The target is a PAS domain-containing protein from Thalassobaculum.

Target sequence: MTCSPRARPTIASPRLQALYAYWNKQRGGRRMPSRADFDPIDIPRLLPNLILMDVEPGTGRLKVRVAGTTVVEMYGSDYTGRYLDEIEFGDRRAAVLHDYTTCLETRQPYVSEHSFWTDREITYRIERVILPLSDDGETVSHLVSGLEFDTTG

Starting nanobody, numbered sequentially along the chain: QVQLQESGGGLVQAGGSLRLSCTYSGQIGLNYNLGWFRQAPGKERETVATIMVYNGRTQYADAVKGRFTISRDNAKDTVYLEMNSLKPEDTAVYYCASIKMANGRPVEDNWGQGTQVTVSS

Predicted complex (target, then binder):
């Protein structure tokens, strides 16, 4: 008998809920879907808010393969082709790396929310959903993350 | 460079209403916040209300919640501040601003020249 289904992570953003639902559907009971199971044509409205990362064989380093257009605009830079550990995220670098490495290590979806207060007294919240993909069912080969640049719950 | 011009300030009695307008030009992207700020004599400039271009979410200072409304008309490149139930402590120079964000940090501010609002008792 197979194990019970894993508990659904709590996700505030409807866009990110849709991303998780798609990932969960595509895995079909396996621990993780493959890269081939994750087809951009199925989710065109989600693509601007996605980042696809390759997990480098042997090193485990994460390299940005594609960043969606909204991600690029909100970050102010296109990190396609860059290793995640070489990108200067300022004070948030450790938190960003922790989110991704946690997903890589657990081979399970990872959800985080970070609230920011700026010196302009603007407050916003970023929600991130990180989803592992595996071509062999054991080793994470790719990570897909979705970003909501301001979630209100 | 974003350029901003305020209008609509003036003298008004306590309890009255006033609508400020701010026209802006230049490129406004998803990573911008637009807003109204104010500075009373002898005080630091403070945030009044902001609107995120990304999703239209608004934020208000506690002192103005329920009385002021920020809104944006994309077709006219204009941000409004509807001020109701005005109090003498709302007297200040009101500034329109755009604040460009990158990775959750402000990286560029652009300010209008300001418009005076005076609320008499």
């Amino acid at each position: 008998m197979t194990c019970s289904p894993r508990a659904r992570p709590t996700i505030a953003s409807p866009r990110l809920q849709a991303l998780y639902a798609y990932w969960n559907k595509q895995r079909g009971g396996r621990r993780m879907p493959s890269r081939a199971d994750f087809d951009p044509i199925d989710i065109p409205r989600l693509l601007p808010n996605l980042i696809l990362m390759d997990v480098e064989p042997g090193t485990g380093r994460l390299k940005v393969r594609v960043a969606g257009t909204t991600v690029v605009e909100m970050y102010g830079s296109d990190y396609t082709g860059r290793y995640l550990d070489e990108i200067e995220f300022g004070d948030r670098r450790a938190a960003v790396l922790h989110d991704y490495t946690t997903c890589l290590e657990t081979r399970q979806p990872y959800v985080s929310e970070h609230s920011f207060w700026t010196d302009r007294e603007i407050t916003y919240r970023i929600e991130r959903v990180i989803l592992p993909l595996s071509d062999d069912g054991e080793t994470v080969s790719h990570l897909v993350s979705g970003l909501e640049f301001d979630t209100t719950g | 460079q974003v350029q901003l011009q305020e209008s609509g300030g003036g003298l008004v009695q306590a309890g009255g209403s006033l609508r400020l307008s701010c026209t802006y030009s230049g490129q406004i992207g998803l990573n911008y916040n637009l807003g109204w700020f104010r500075q009373a004599p002898g005080k630091e400039r403070e945030t009044v209300a902001t609107i995120m271009v990304y999703n239209g979410r608004t934020q208000y200072a506690d002192a103005v919640k329920g009385r002021f409304t920020i809104s944006r008309d994309n077709a006219k490149d204009t941000v409004y501040l509807e001020m109701n139930s005005l109090k003498p402590e709302d007297t200040a120079v009101y500034y329109c601003a755009s604040i460009k964000m990158a990775n959750g940090r402000p990286v560029e501010d652009n300010w209008g020249q300001g418009t005076q609002v005076t609320v008499s008792s």

All structures and outcomes here come from computer prediction, and none from measurement at the bench.

Step 1 is E108->P, which is predicted to impair binding severely. The CDR3 glutamate has no consistent target contact, and the variant cannot be placed reliably. Lost contacts don't explain this, but proline may distort the loop. The starting design remains the current lead.

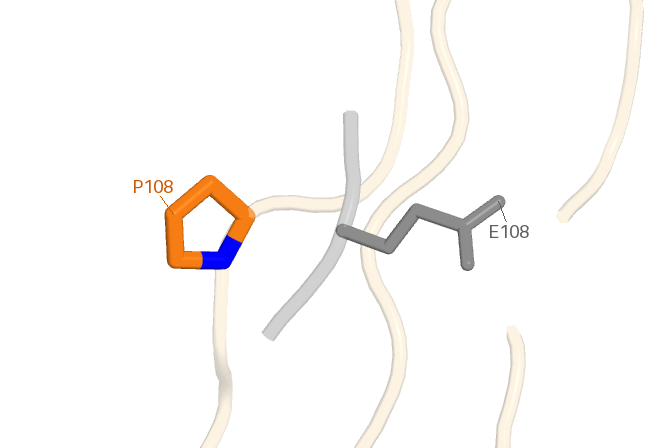
E108->P, with no target residue near enough to draw; close-ups show old side chains in gray, new ones in orange and target residues in blue. Here and below, any dashes link polar atoms that lie close in one sampled model; only those that persist from model to model count as bonds in the text.

Step 2 combines N33->V, M52->F and A102->S, and the modelled interaction gets stronger. In CDR1, V33 keeps the contact with target I122, now with a nonpolar side chain. In CDR2, F52 retains methionine's contacts with target Y124 and D150 and also reaches I122. In CDR3, S102 turns a glancing contact into a hydrogen bond to the target's Y75 backbone. Any of these could outweigh the side-chain hydrogen bonds lost at binder N55 and N103. All three carry forward into the current lead.

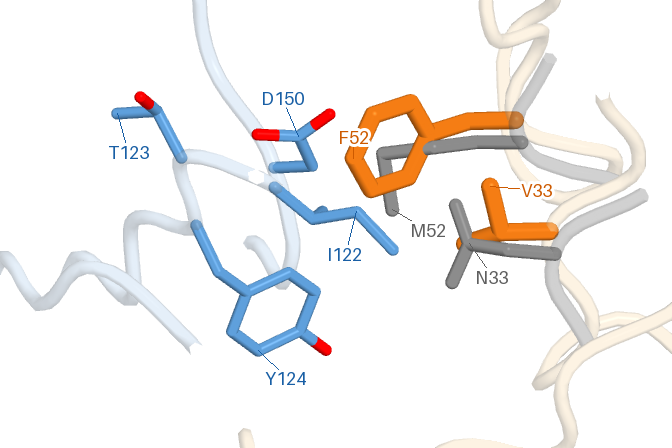
M52->F and N33->V with target I122, T123, Y124 and D150.

Step 3, F52->W, is predicted to be harmful. Tryptophan keeps target I122 and Y124, adds M74 and hydrogen-bonds to the T123 backbone. However, it gives up D150, and binder Y54 no longer rests against target E148. The larger ring may disturb its neighbor, and F52 stays.

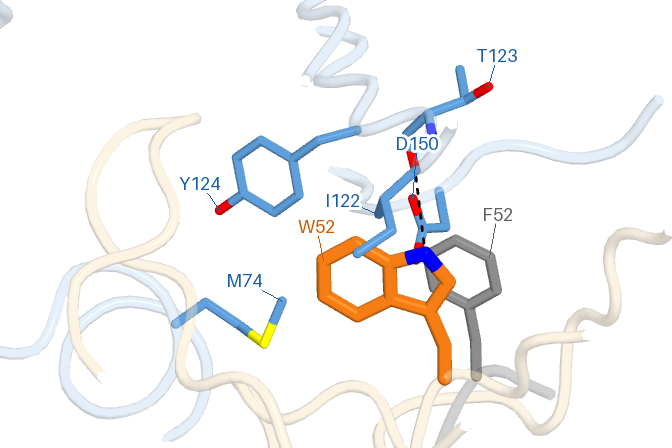
F52->W with target M74, I122, T123, Y124 and D150.

With F52->N, Y54->W, N55->H and Q59->L in step 4, the modelled interaction gets much weaker. No dependable pose emerges, so only the old contacts can guide us. Besides the F52 ring, this removes Y54, which hydrogen-bonds to target R15, N49 and E148. It also replaces N55 and Q59, which bond to the target backbone at D150 and at E121 and T123, respectively. The blame cannot be divided among them.

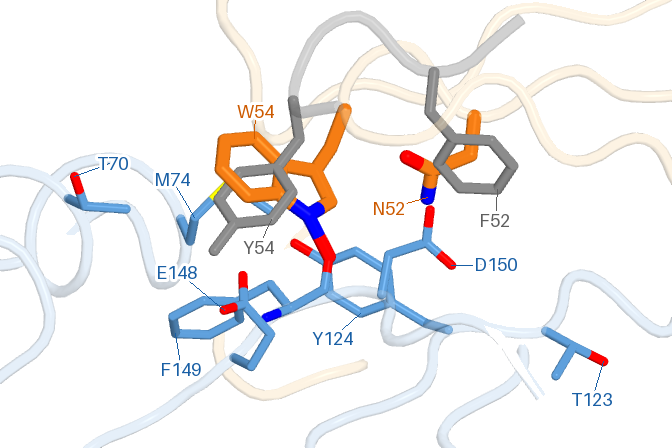
Y54->W and F52->N with target T70, M74, T123, Y124, E148, F149 and D150.

Step 5 tries N31->Y and is predicted to be very harmful. The CDR1 asparagine hydrogen-bonds to the backbone of target E73 and lies against M74, while the tyrosine variant finds no convincing position. A short amide probably fits beside this helix in a way that a long aromatic cannot.

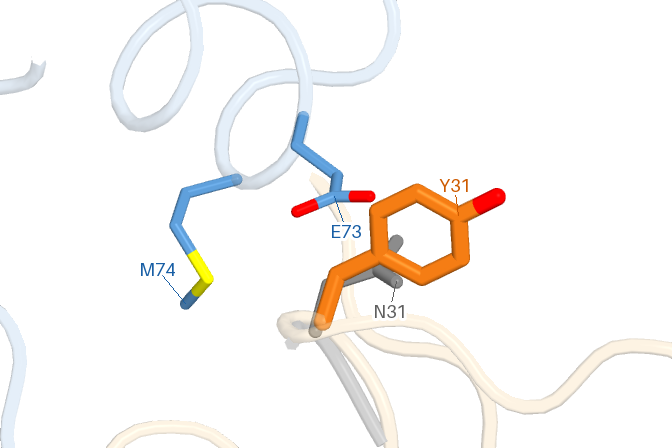
N31->Y with target E73 and M74.

In step 6, Y54->H is predicted to impair binding. Histidine still touches target M74 and F149, but the hydrogen bonds to R15, N49 and E148 disappear. The site seems to need both a ring and the reach of tyrosine's hydroxyl, so Y54 is kept.

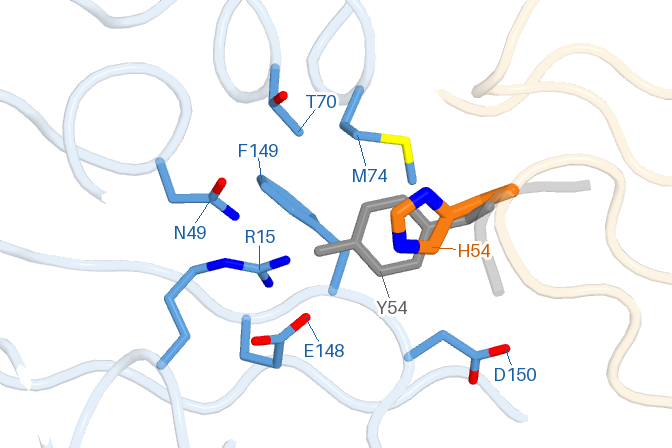
Y54->H with target R15, N49, T70, M74, E148, F149 and D150.

Step 7 is F52->V, and the modelled interaction weakens. Valine makes no lasting target contact, and binder Y54 again stops resting against target E148. Hydrophobic character alone appears insufficient when the side chain is too short to reach target I122 and Y124.

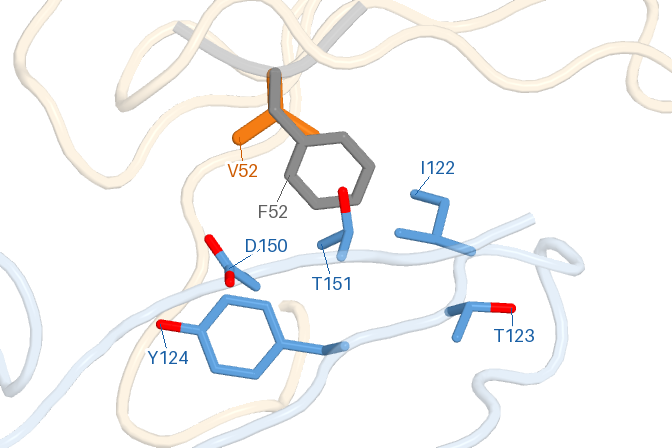
F52->V with target I122, T123, Y124, D150 and T151.

L30->S, F52->L and S102->A make up step 8, which is predicted to be harmful. S30 preserves the contact with target E73, including a hydrogen bond made through the binder's backbone. L52 leaves target I122 and Y124 and sits against D150 and T151, while A102 cannot form serine's bond to target Y75. Hydrogen bonds elsewhere are both gained and lost. Positions 52 and 102 are the likelier culprits, and the current lead is unchanged.

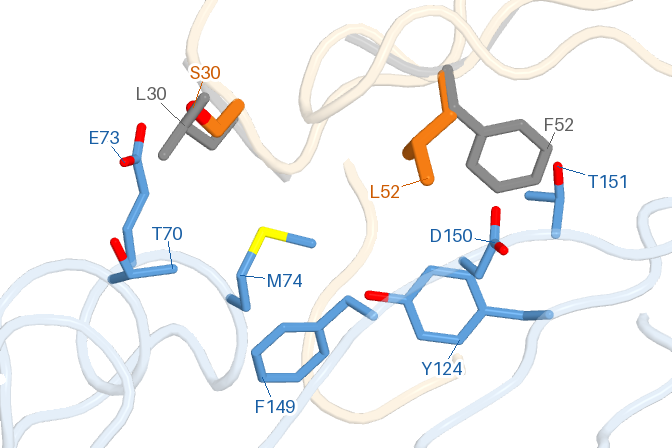
F52->L and L30->S with target T70, E73, M74, Y124, F149, D150 and T151.

Step 9 brings Y32->M, V53->G, M101->F and N103->F, a set predicted to improve binding. Positions 32 and 53 have no regular target contact before or after. Where M101 only grazed the surface, F101 settles against target T118 and I122. F103 trades hydrogen bonds with target M74 and R92 for contact with I87 and F89, while keeping Y75. Extra buried nonpolar surface is a plausible explanation, though no substitution is tested alone. All four join the current lead.

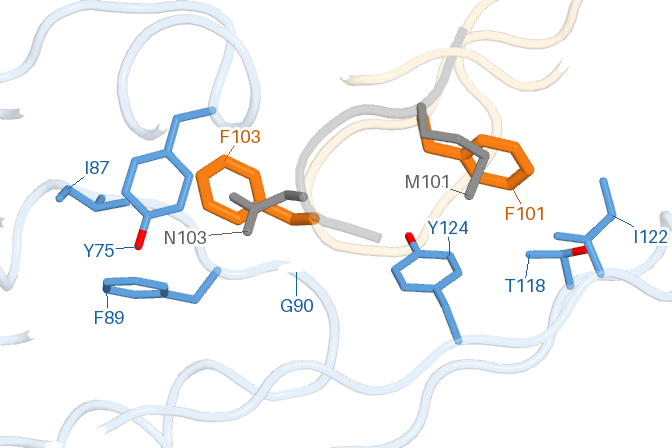
N103->F and M101->F with target Y75, I87, F89, G90, T118, I122 and Y124.

For step 10, G104->P, the modelled interaction gets stronger. Glycine's backbone hydrogen bond to target Y124 gives way to a proline ring against target F116. Next door, binder F103 leaves target I87 and F89, meets Y124 and forms a backbone-to-backbone hydrogen bond with M74. Proline may hold CDR3 in a better-fitting shape, and this variant becomes the current lead.

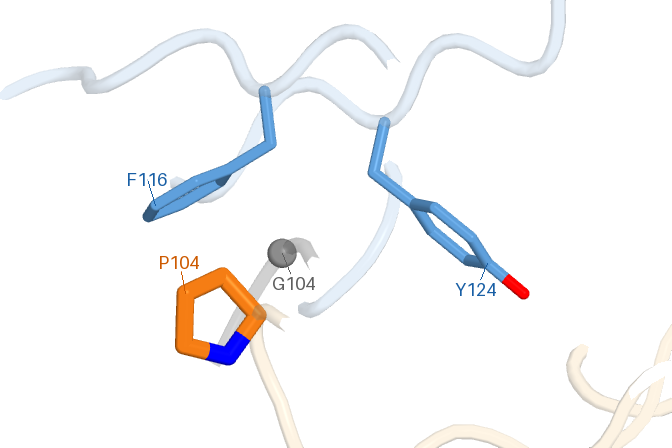
G104->P with target F116 and Y124.

Step 11 combines Y54->R, R57->G, F101->G and D109->E, and is predicted to impair binding badly. The variant has no trustworthy pose. It sacrifices the Y54 network, the salt bridge from R57 to target D150, and the F101 ring against target T118, I122 and Y124. It also lengthens the acid that pairs with target R120. Several of these changes could contribute.

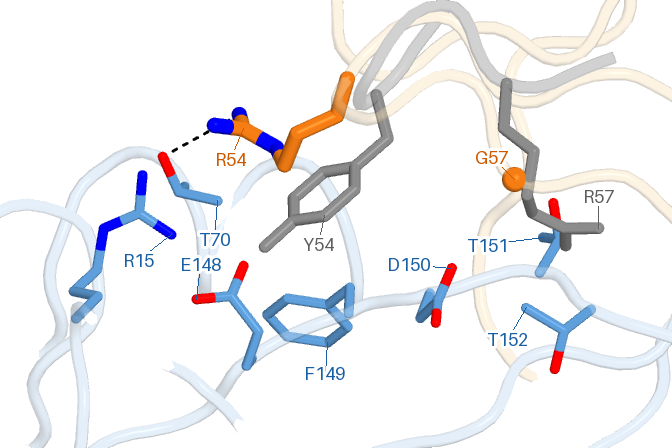
Y54->R and R57->G with target R15, T70, E148, F149, D150, T151 and T152.

Y54->Q, I99->F and S102->R follow in step 12, leaving a far weaker modelled interaction and no clear binding position. Glutamine can hydrogen-bond but lacks tyrosine's flat ring. The other substitutions add bulk where I99 meets target R120 and S102 meets the target's Y75 backbone, so crowding is also possible.

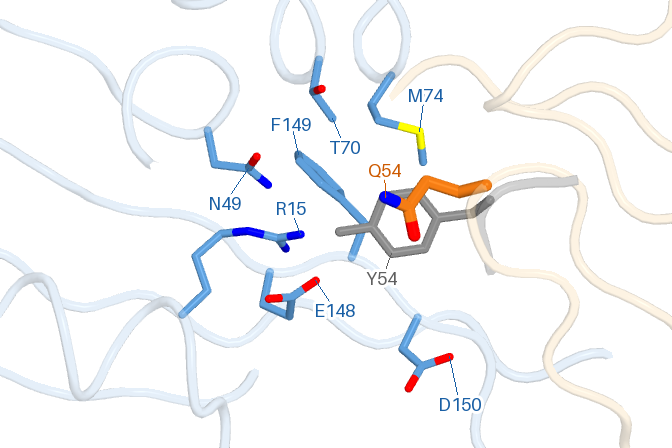
Y54->Q with target R15, N49, T70, M74, E148, F149 and D150.

Step 13, with L30->F, N31->D, S102->P and F103->M, is predicted to be highly harmful. Its placement is uncertain, but all four original residues touch the target stretch from T70 to Y75. Aspartate cannot donate asparagine's hydrogen bond and would bring negative charge near target E73. Proline removes the S102 hydroxyl, and methionine removes the F103 ring. Their separate effects are unknown.

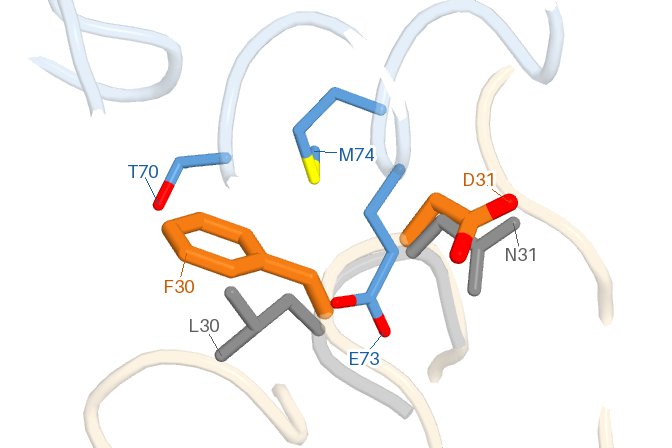
L30->F and N31->D, laid onto the earlier design's pose, with target T70, E73 and M74.

The substitution in step 14 is S102->T, and the modelled interaction gets weaker. Threonine touches target Y75 but loses the hydrogen bond to its backbone, and a new contact between binder P106 and target T118 does not compensate. The added methyl may turn the hydroxyl away, so serine stays.

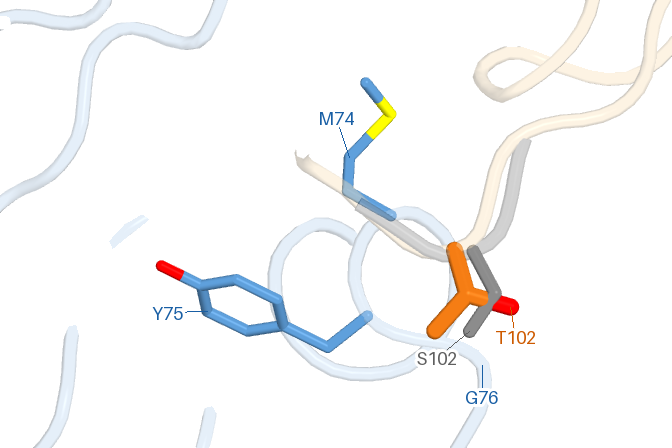
S102->T with target M74, Y75 and G76.

Step 15 tests L30->Y, N31->L, Y54->W and F103->P, which together are predicted to impair binding sharply. No reliable complex results. The set enlarges the residue beside target T70 and E73 and removes both the N31 amide and the Y54 hydroxyl. It also replaces the ring lying against target M74, Y75, Y124 and I126. No single cause can be isolated.

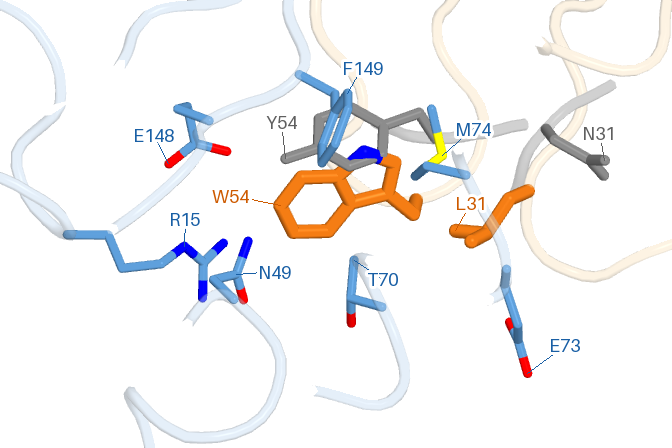
Y54->W and N31->L with target R15, N49, T70, E73, M74, E148 and F149.

In step 16, F103->N, P104->G and D109->E make the modelled interaction much weaker. N103 keeps target Y75 and hydrogen-bonds to Y79 and R92, but loses M74, Y124 and I126. G104 only brushes target F116, while E109 maintains the salt bridge to target R120. This suggests that the new polar contacts are a poor exchange for the phenylalanine and proline packing.

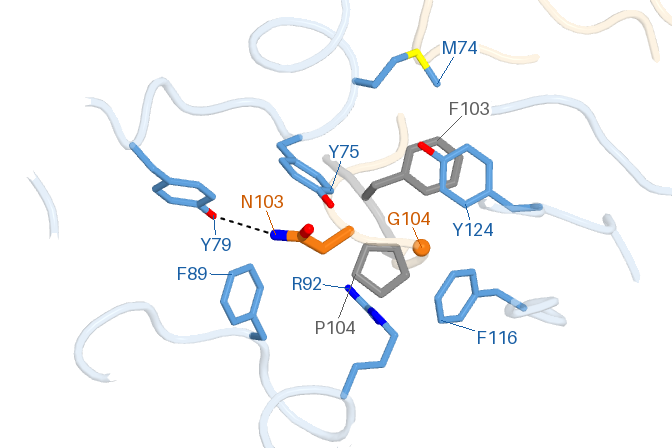
F103->N and P104->G with target M74, Y75, Y79, F89, R92, F116 and Y124.

Step 17 combines F52->M, P104->F and D109->E and is predicted to be harmful. M52 loses target I122, and E109 again pairs with target R120. F104 spreads across target Y75, F116, Y124, I126 and F149, apparently displacing binder F103. That ring moves toward target Y79, I87 and E88, losing Y124, I126 and the backbone bond with M74. A wider footprint at one position may come at a neighbor's expense.

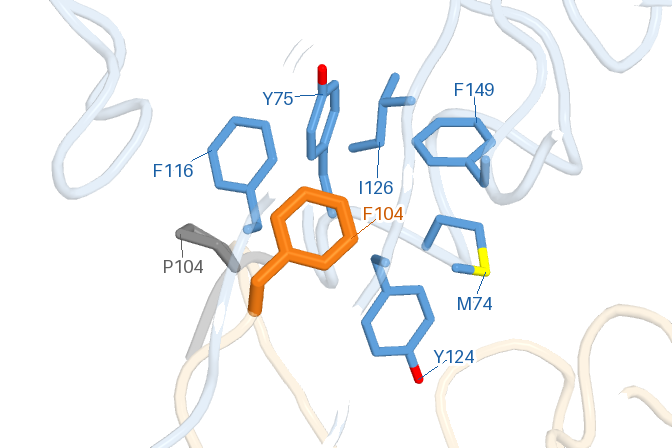
P104->F with target M74, Y75, F116, Y124, I126 and F149.

The best design overall comes from step 10 and carries N33->V, M52->F, A102->S, Y32->M, V53->G, M101->F, N103->F and G104->P. It is predicted to bind far better than the start, with a confidently modelled interface.

Final sequence: QVQLQESGGGLVQAGGSLRLSCTYSGQIGLNMVLGWFRQAPGKERETVATIFGYNGRTQYADAVKGRFTISRDNAKDTVYLEMNSLKPEDTAVYYCASIKFSFPRPVEDNWGQGTQVTVSS

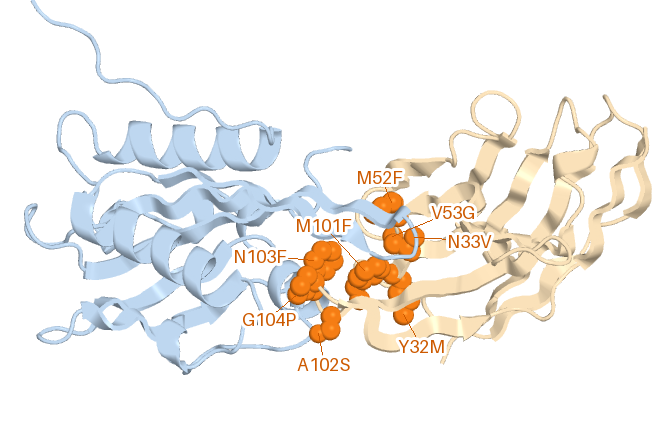
The final complex, with the target in pale blue, the binder in pale orange and side chains that differ from the start as orange spheres.

The predictions favor a binder that covers the target's strand residues F116, T118, I122, Y124 and I126, and the nearby M74 and Y75, with well-fitted nonpolar side chains. Binder V33, F52, F101, F103 and P104 do this, with single substitutions directly supporting phenylalanine at 52 and proline at 104.

Around that patch, they favor precise polar contacts. Binder Y54 reaches target R15, N49 and E148, while the small N31 and S102 bond to the target backbone at E73 and Y75. The salt bridges from binder R57 to target D150 and from binder D109 to target R120 persist in the final model, though neither is tested alone.

The predictions argue against tryptophan or valine at binder position 52, replacing Y54, a bulky aromatic at 31, even an extra methyl at 102, and proline at 108.